The target was a probable bacterial cytosol aminopeptidase, a type of enzyme that trims residues from the N-termini of peptides. Its binding site was a mostly helical surface, with nonpolar side chains bordered by charged residues and loops.

Target sequence: MAEVAAELGPDAGLEVEVFDEQQLIEMGCGGILGVNLGSVDEPRLVRLRYSPENPIGHLALVGKGVMYDSGGISLKPSDESHAQMKNDMTGAAAILGAMTALQALGCRAAVTGYLCCTDNMPSGSAMKLGDILTMRNGTTVEVLNTDAEGRLVMADGLCLSVEDEADAIVDIATLTGACLRTLGVEIAGVMGNSADVIDQLSAAGEAADEPVWELPLHRPYRAQLDSSIADLTNMGGVNAGSITAALFLEEFVGGIPWAHVDIAGTAQQPAVRTWRNKGASGFGAKLLIELATHFTIPTGSDR

The starting design, a 77-residue minibinder: MDFDFDEDDEELKEQFKEALKNADDPADKRDIIIYLVFNFFSRLAEKGGDPEAMREVVKQIKKFIKFLRELREKEKQ

Co-folded model of the target and the binder:
Amino acid sequence: MAEVAAELGPDAGLEVEVFDEQQLIEMGCGGILGVNLGSVDEPRLVRLRYSPENPIGHLALVGKGVMYDSGGISLKPSDESHAQMKNDMTGAAAILGAMTALQALGCRAAVTGYLCCTDNMPSGSAMKLGDILTMRNGTTVEVLNTDAEGRLVMADGLCLSVEDEADAIVDIATLTGACLRTLGVEIAGVMGNSADVIDQLSAAGEAADEPVWELPLHRPYRAQLDSSIADLTNMGGVNAGSITAALFLEEFVGGIPWAHVDIAGTAQQPAVRTWRNKGASGFGAKLLIELATHFTIPTGSDR
Amino acid sequence: MDFDFDEDDEELKEQFKEALKNADDPADKRDIIIYLVFNFFSRLAEKGGDPEAMREVVKQIKKFIKFLRELREKEKQ
């Protein structure tokens, strides 16, 4: 993913920065580094910048780029779902696809994309249940499930989007099986702290024929993430997994208007789709293009 | 609308020109461009597990991006 972004980005009018493992260590990106500990392949964070003249605002896009997700030590069962985990980078691909079109489409917003790239492998060096990670912003996370890695890697990207002073943040990932079970394979879940960002995403989804549906960011469930030894855990109880995942991510957006797009269901298309094959899909690229090219600075956080 | 990703630069360029020629207004051209970007990146996501196939899709995406830049520069004249 990082090499593809570096090869394509400049020709599409993007500034591309690739942060290697040593740079991520120096930056304190404990989420990405923690998830990568079990791998022989180094992690990468890619920052893509689209900078038009006189921008009408700054949109940040944060995506999960887990290239293989075994579940780590919380190993996924040997089944068809696990065999297809090579496709666990649809969020990062959607961001890259969307951003390569912005110059040609005359996008008036500044857009920064963050592609959080690693695999998640079991090994003698892998992160363990009970480990405490220190995230980019200094927040500590107790690891209760290494198969809840996507929120850990995205948290560092969200921290960077706050530091880069985005007016709005949208993250997009194949994040929870709960979202697949709730909305199926044709509708993505959306949760966030801003009605305006959610409304912009809903309008973009309608225009793109990539429908999204708002799920509640039910704040009382935040207690499920309480830890006695860290600021929070990466996993809540057995229920409401899509909501508790979004509540985890909210801890890293710095109060900036934000929405989370869970594409765990829509990333897996039936074989009967015309240009889409069974497995990975391109869901999100058109959605993000419509969002970016119609972007308006949100009027606060009120969810 | 599908493009043949195995064709050379000039055939791909002519397919794109023909699609844009058949668009009746600027909104239709925008939709065609968005559709083509979506189609290319859907194929990239699909080929993520096969480095040789990914490399071929990347080459086609580069040609498409170059065509968009040339088209935009021509429209400014």
């Amino acid at each position: 993913m990082a090499e593809v972004a570096a090869e394509l980005g400049p020709d599409a009018g993007l500034e591309v920065e690739v942060f290697d493992e040593q740079q991520l260590i120096e930056m304190g990106c404990g989420g990405i580094l923690g998830v990568n500990l079990g791998s022989v392949d180094e992690p990468r964070l890619v920052r893509l910048r689209y900078s038009p003249e006189n921008p009408i605002g700054h949109l940040a896009l944060v995506g999960k780029g887990v290239m293989y997700d075994s579940g780590g030590i919380s190993l996924k069962p040997s089944d068809e779902s696990h065999a297809q985990m090579k496709n666990d980078m649809t969020g990062a691909a959607a961001i890259l696809g969307a951003m390569t079109a912005l110059q040609a489409l005359g996008c008036r917003a500044a857009v920064t994309g963050y592609l959080c790239c690693t695999d998640n492998m079991p090994s003698g060096s892998a992160m363990k249940l009970g480990d405490i990670l220190t995230m980019r912003n200094g927040t500590t996370v107790e690891v209760l499930n290494t198969d809840a890695e996507g929120r850990l890697v995205m948290a560092d990207g969200l921290c960077l989007s706050v530091e880069d002073e985005a007016d709005a943040i949208v993250d997009i990932a194949t994040l929870t099986g709960a979202c697949l079970r709730t909305l199926g394979v044709e509708i993505a879940g959306v949760m966030g702290n801003s009605a305006d960002v959610i409304d912009q995403l809903s309008a973009a989804g309608e225009a793109a024929d990539e429908p999204v549906w708002e799920l509640p960011l039910h704040r009382p469930y935040r207690a499920q993430l309480d830890s006695s030894i860290a600021d929070l855990t990466n996993m809540g109880g057995v229920n409401a997994g899509s909501i508790t995942a979004a509540l985890f991510l909210e801890e890293f957006v710095g109060g900036i208007p934000w929405a989370h797009v869970d594409i765990a269901g829509t990333a897996q298309q039936p074989a009967v789709r015309t240009w889409r094959n069974k497995g990975a899909s391109g869901f999100g690229a058109k959605l993000l293009i419509e969002l970016a090219t119609h972007f308006t600075i949100p009027t606060g956080s009120d969810r | 609308m599908d493009f043949d990703f195995d064709e050379d630069d000039e055939e791909l360029k002519e397919q794109f020109k023909e699609a844009l020629k058949n668009a009746d207004d600027p909104a239709d051209k925008r939709d065609i461009i968005i559709y083509l970007v979506f189609n290319f990146f859907s194929r990239l996501a699909e080929k993520g597990g096969d480095p040789e196939a990914m490399r071929e899709v990347v080459k086609q995406i580069k040609k498409f991006i170059k065509f968009l830049r040339e088209l935009r520069e021509k429209e400014k004249q």

The binder met the target through its second and third helices. Structures and changes in binding were all computed by a predictive model, and nothing was measured in the lab. Each candidate was made from the template, meaning the best design so far, and compared with it.

## Candidate 1: R30L

Binder R30, in helix 2, formed a salt bridge with target E290 and a hydrogen bond to T293. With leucine in its place, the candidate scored below the template, and the model could not place it on the target with confidence. Leucine's side chain can make neither polar interaction, which probably explained the drop.

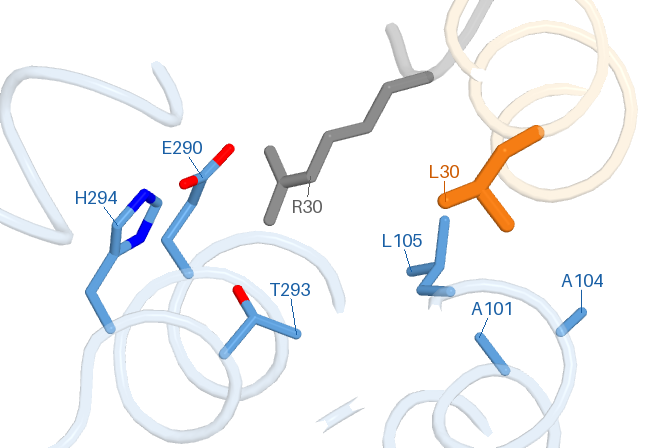
R30L laid onto the earlier design's pose, with the old side chain in gray, the new one in orange and target residues, including L105, E290 and T293, in blue. These views use one predicted model apiece and draw its polar contacts as dashes; the text goes by what most predictions agree on, which may be fewer bonds.

## Candidate 2: I65R

In binder helix 3, arginine replaced I65, which had rested against target L8, D11, A12 and T100. The result scored below the template and had no reliable predicted pose. Although target D11 offered a possible charge partner, a long, charged side chain likely suited the nonpolar surface around L8 and A12 poorly.

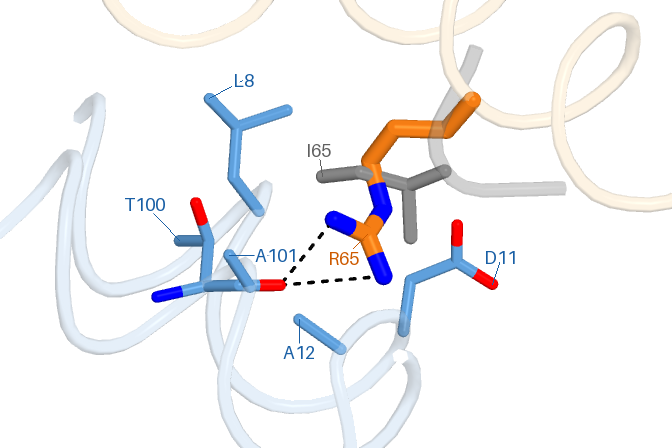
I65R beside target L8, D11, A12, T100 and A101.

## Candidate 3: D2V

D2 lay in a loop at the binder's N-terminus and only grazed target W275. Changing it to valine left the candidate about level with the template, so the substitution was not kept. V2 had no consistent target contact, suggesting that this position contributed little.

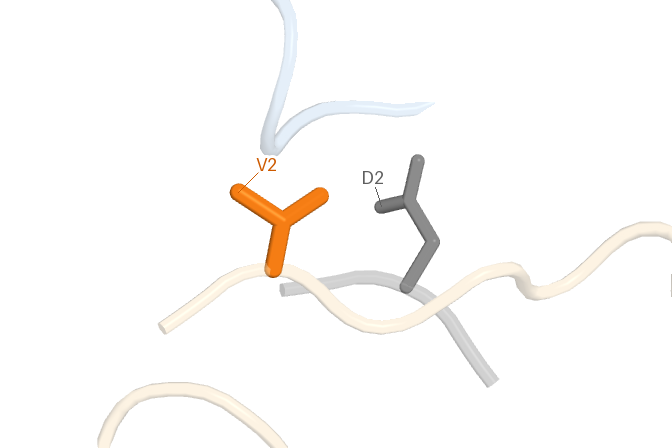
D2V, with the old binder laid onto the new pose and no target residue near enough to draw.

## Candidate 4: I33R+R72K

Binder I33, in helix 2, packed against target L105, while R72, in helix 3, brushed target Q103. The double substitution scored below the template, and its placement on the target was uncertain. Putting a charge against a leucine seemed a likelier cause than exchanging one basic residue for another, but neither substitution was tested alone.

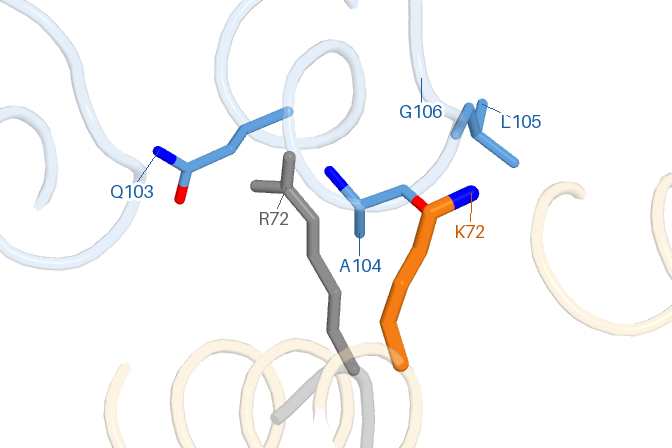
R72K near target Q103, A104, L105 and G106.

## Candidate 5: K21E

This substitution reversed a charge in binder helix 1, where K21 had no regular contact with the target. The candidate scored about the same as the template, which stayed in place. E21 did not engage the target either. Elsewhere, binder F38 lost its packing against target W275 and R276, apparently at little cost.

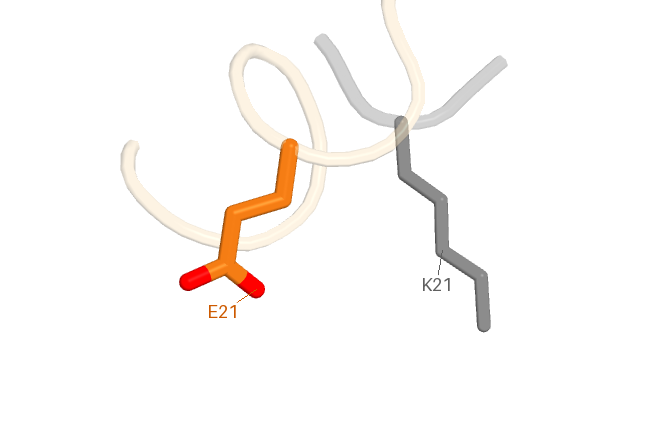
K21E, with no target residue close enough to be shown.

## Candidate 6: V37P

Proline replaced binder V37, which sat within helix 2 against target G97. This candidate scored below the template, with no dependable pose. Proline lacks the backbone amide hydrogen that a helix uses for hydrogen bonding, so it may have distorted a main contact helix.

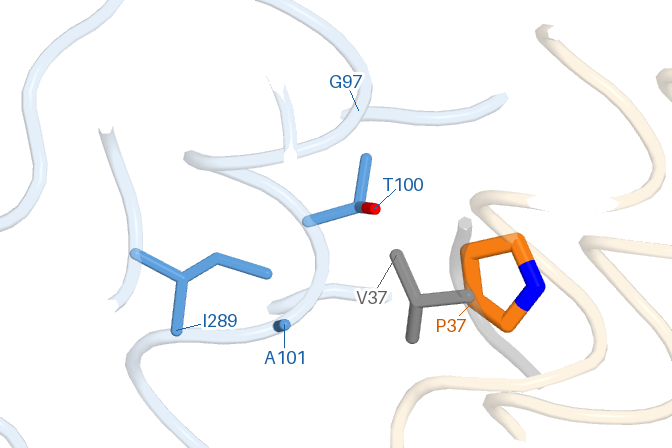
V37P laid onto the earlier design's pose, with target G97, T100, A101 and I289.

## Candidate 7: I65N

Asparagine took the place of binder I65, the residue lying against target L8, D11, A12 and T100. It scored below the template, and the model settled on no clear binding arrangement. Asparagine is neutral and close to isoleucine in size, so this result and I65R together pointed to a need for nonpolar character here.

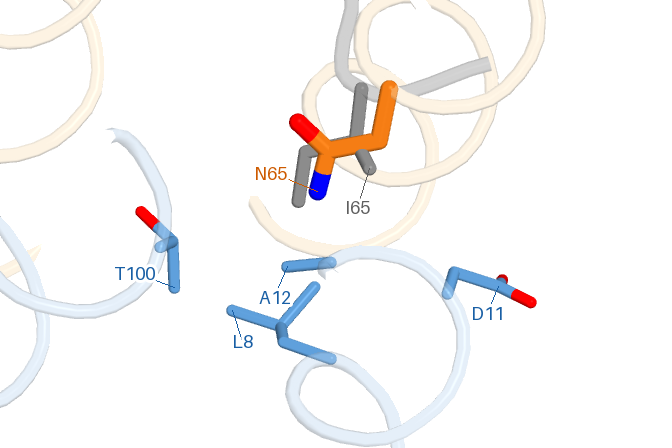
I65N with target L8, D11, A12 and T100.

## Candidate 8: S42R

S42, in binder helix 2, made only glancing contact with target G282. The arginine variant scored above the template and replaced it. R42 packed against S281 and G282 in a target loop, so its longer reach plausibly supplied contact that serine could not. The gain came even though binder Y35 lost its packing against target W275, and binder F38 its packing against target R276.

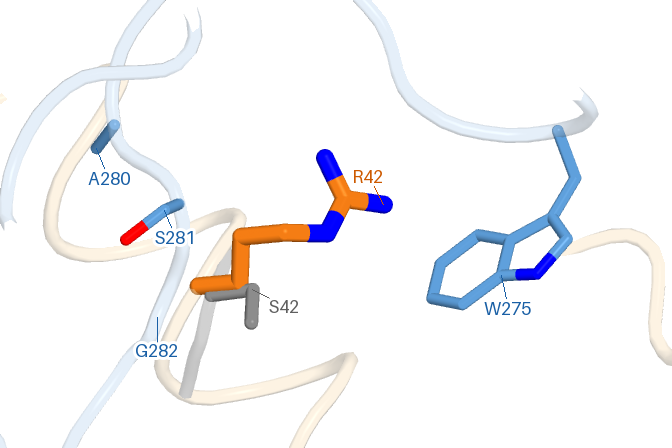
S42R next to target W275, A280, S281 and G282.

## Candidate 9: R42Y

Binder R42, lying along target S281 and G282, was next changed to tyrosine. The candidate scored below the template, and arginine was retained. Y42 hydrogen-bonded to the backbone of target N277 and packed against N277 and A280, while binder R69 lost its salt bridge to target D11. The new contacts apparently did not make up for those given up, suggesting that a large side chain alone was not enough.

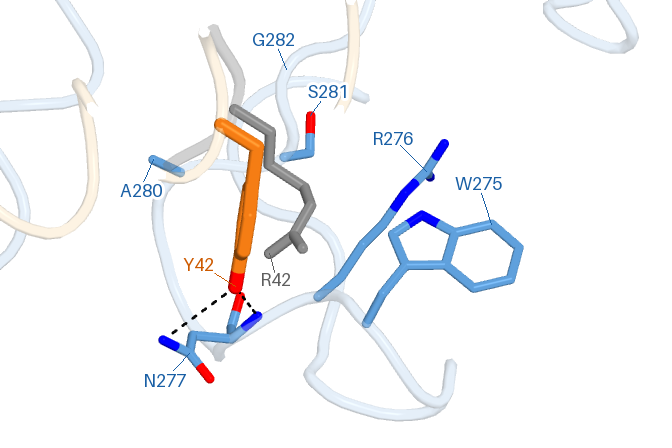
R42Y among target residues including N277, A280, S281 and G282.

## Candidate 10: F38A

In the template, F38 of binder helix 2 touched target G282 and K286. Cut back to alanine, the design scored above the template, and F38A was carried forward with S42R. A38 kept only the contact with K286. The contacts did not explain the gain, though the bulky ring may have been an awkward fit beside the target loop.

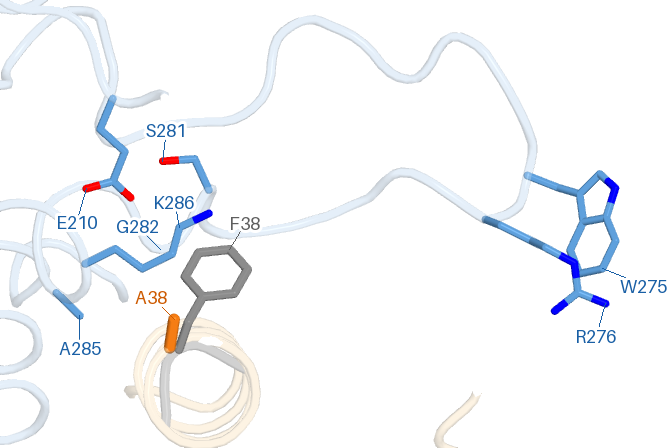
F38A with nearby target residues, including W275, R276, G282 and K286.

## Candidate 11: F41I+E46L

Both substitutions fell in binder helix 2. F41 packed against target L8, L96, G97 and T100, whereas E46 skimmed target N87, K278, G279 and A280. Together they scored far below the template.

I41 contacted target A93, A94 and G97, and L46 only grazed target K86. Binder V37, R42 and K62 lost contact with target A101, G282 and L8, respectively, although binder L44 gained contact with target V4, and binder V58 with target E7. Losing the aromatic ring that spanned target L8 and L96 was a plausible cause, but its effect could not be separated from that of E46L.

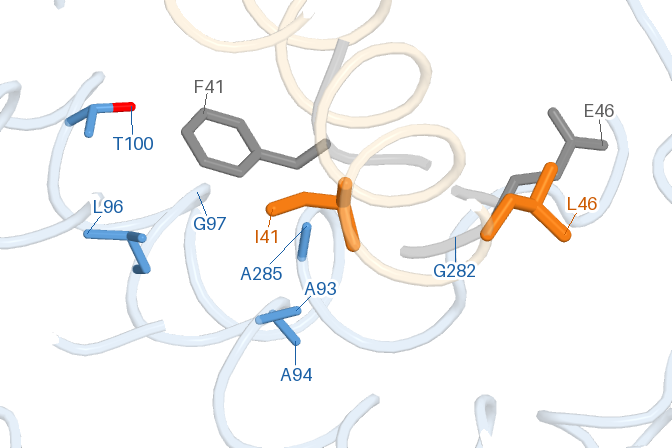
F41I+E46L, with target residues including A93, A94, L96, G97 and T100.

## Candidate 12: V37I+R42S

Binder V37 lay against target G97 and A101, and binder R42 against target S281 and G282. Enlarging the first and returning the second to serine gave a candidate that scored below the template. I37 kept valine's partners, but S42 had no lasting target contact. Given the earlier gain from S42R alone, the reversion was the likely cause, and the effect of V37I remained unresolved.

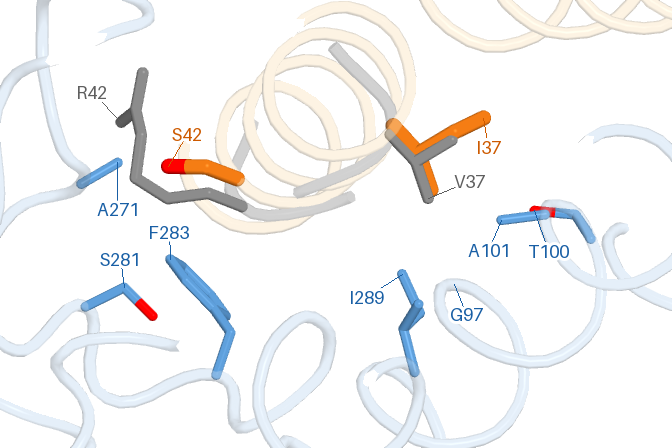
V37I+R42S, with target residues including G97, T100, A101 and S281.

## Candidate 13: F16Y+I65L

F16, in binder helix 1, had no stable target contact, while I65, in helix 3, sat against target L8, D11, A12 and T100. This pair scored far above the template, and both substitutions were carried forward.

Y16 still did not engage the target, and L65 touched the same residues as isoleucine had. Elsewhere, the backbone of binder G48 gained a hydrogen bond to target N87. Leucine may have fitted the patch better while keeping it nonpolar, or tyrosine may have adjusted the binder's fold. Neither was isolated, and the contacts alone did not account for so large a gain.

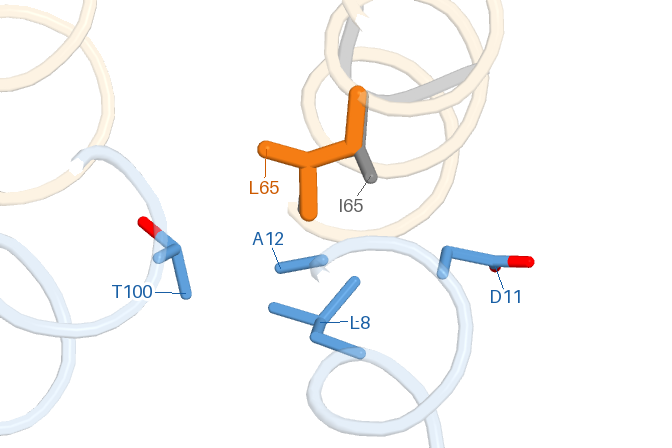
I65L against target L8, D11, A12 and T100.

## Candidate 14: A19L

Leucine replaced A19, a residue of binder helix 1 with no persistent target contact. The candidate scored below the template and was set aside. L19 likewise had no regular target partner, but the hydrogen bond from binder G48 to target N87 disappeared. The added bulk may have shifted the binder's helices and disturbed the interface indirectly.

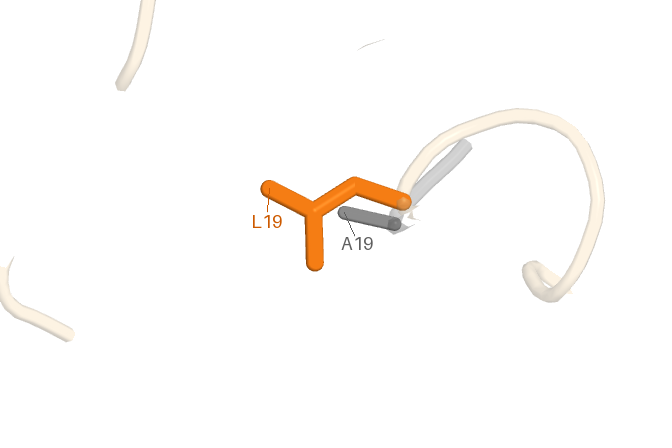
A19L, with no target residue within drawing range.

## The final design and what the target favored

The best design was candidate 13, carrying F16Y+F38A+S42R+I65L. It scored far above the starting design, and its interface was predicted with confidence.

Final sequence: MDFDFDEDDEELKEQYKEALKNADDPADKRDIIIYLVANFFRRLAEKGGDPEAMREVVKQIKKFLKFLRELREKEKQ

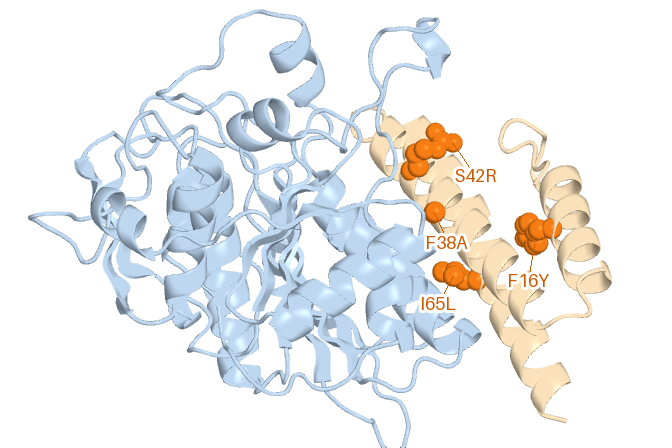
The final complex, with the target in pale blue, the binder in pale orange and the side chains that differ from the start as orange spheres.

The predictions favored a nonpolar core on binder helices 2 and 3. I33 and I34 covered target L105, V37 met target G97 and A101, and the aromatic F41 spanned target L8, L96, G97 and T100. Binder V58, I61 and L65 gathered around target L8. Position 65 did best with an aliphatic side chain, particularly leucine in combination with Y16.

Around that core, the predictions favored arginine at binder position 30 for target E290 and T293, a small alanine at 38 beside target K286, and arginine at 42 along target S281 and G282. The best model also had backbone hydrogen bonds from binder E46 and G48 to target N87.

For predicted binding, the binder changes to avoid were polar or charged residues at 65, proline at 37, leucine at 19 or 30, and serine or tyrosine at 42. Arginine at 33 and loss of the ring at 41 also looked unfavorable, though each was tried only alongside another substitution.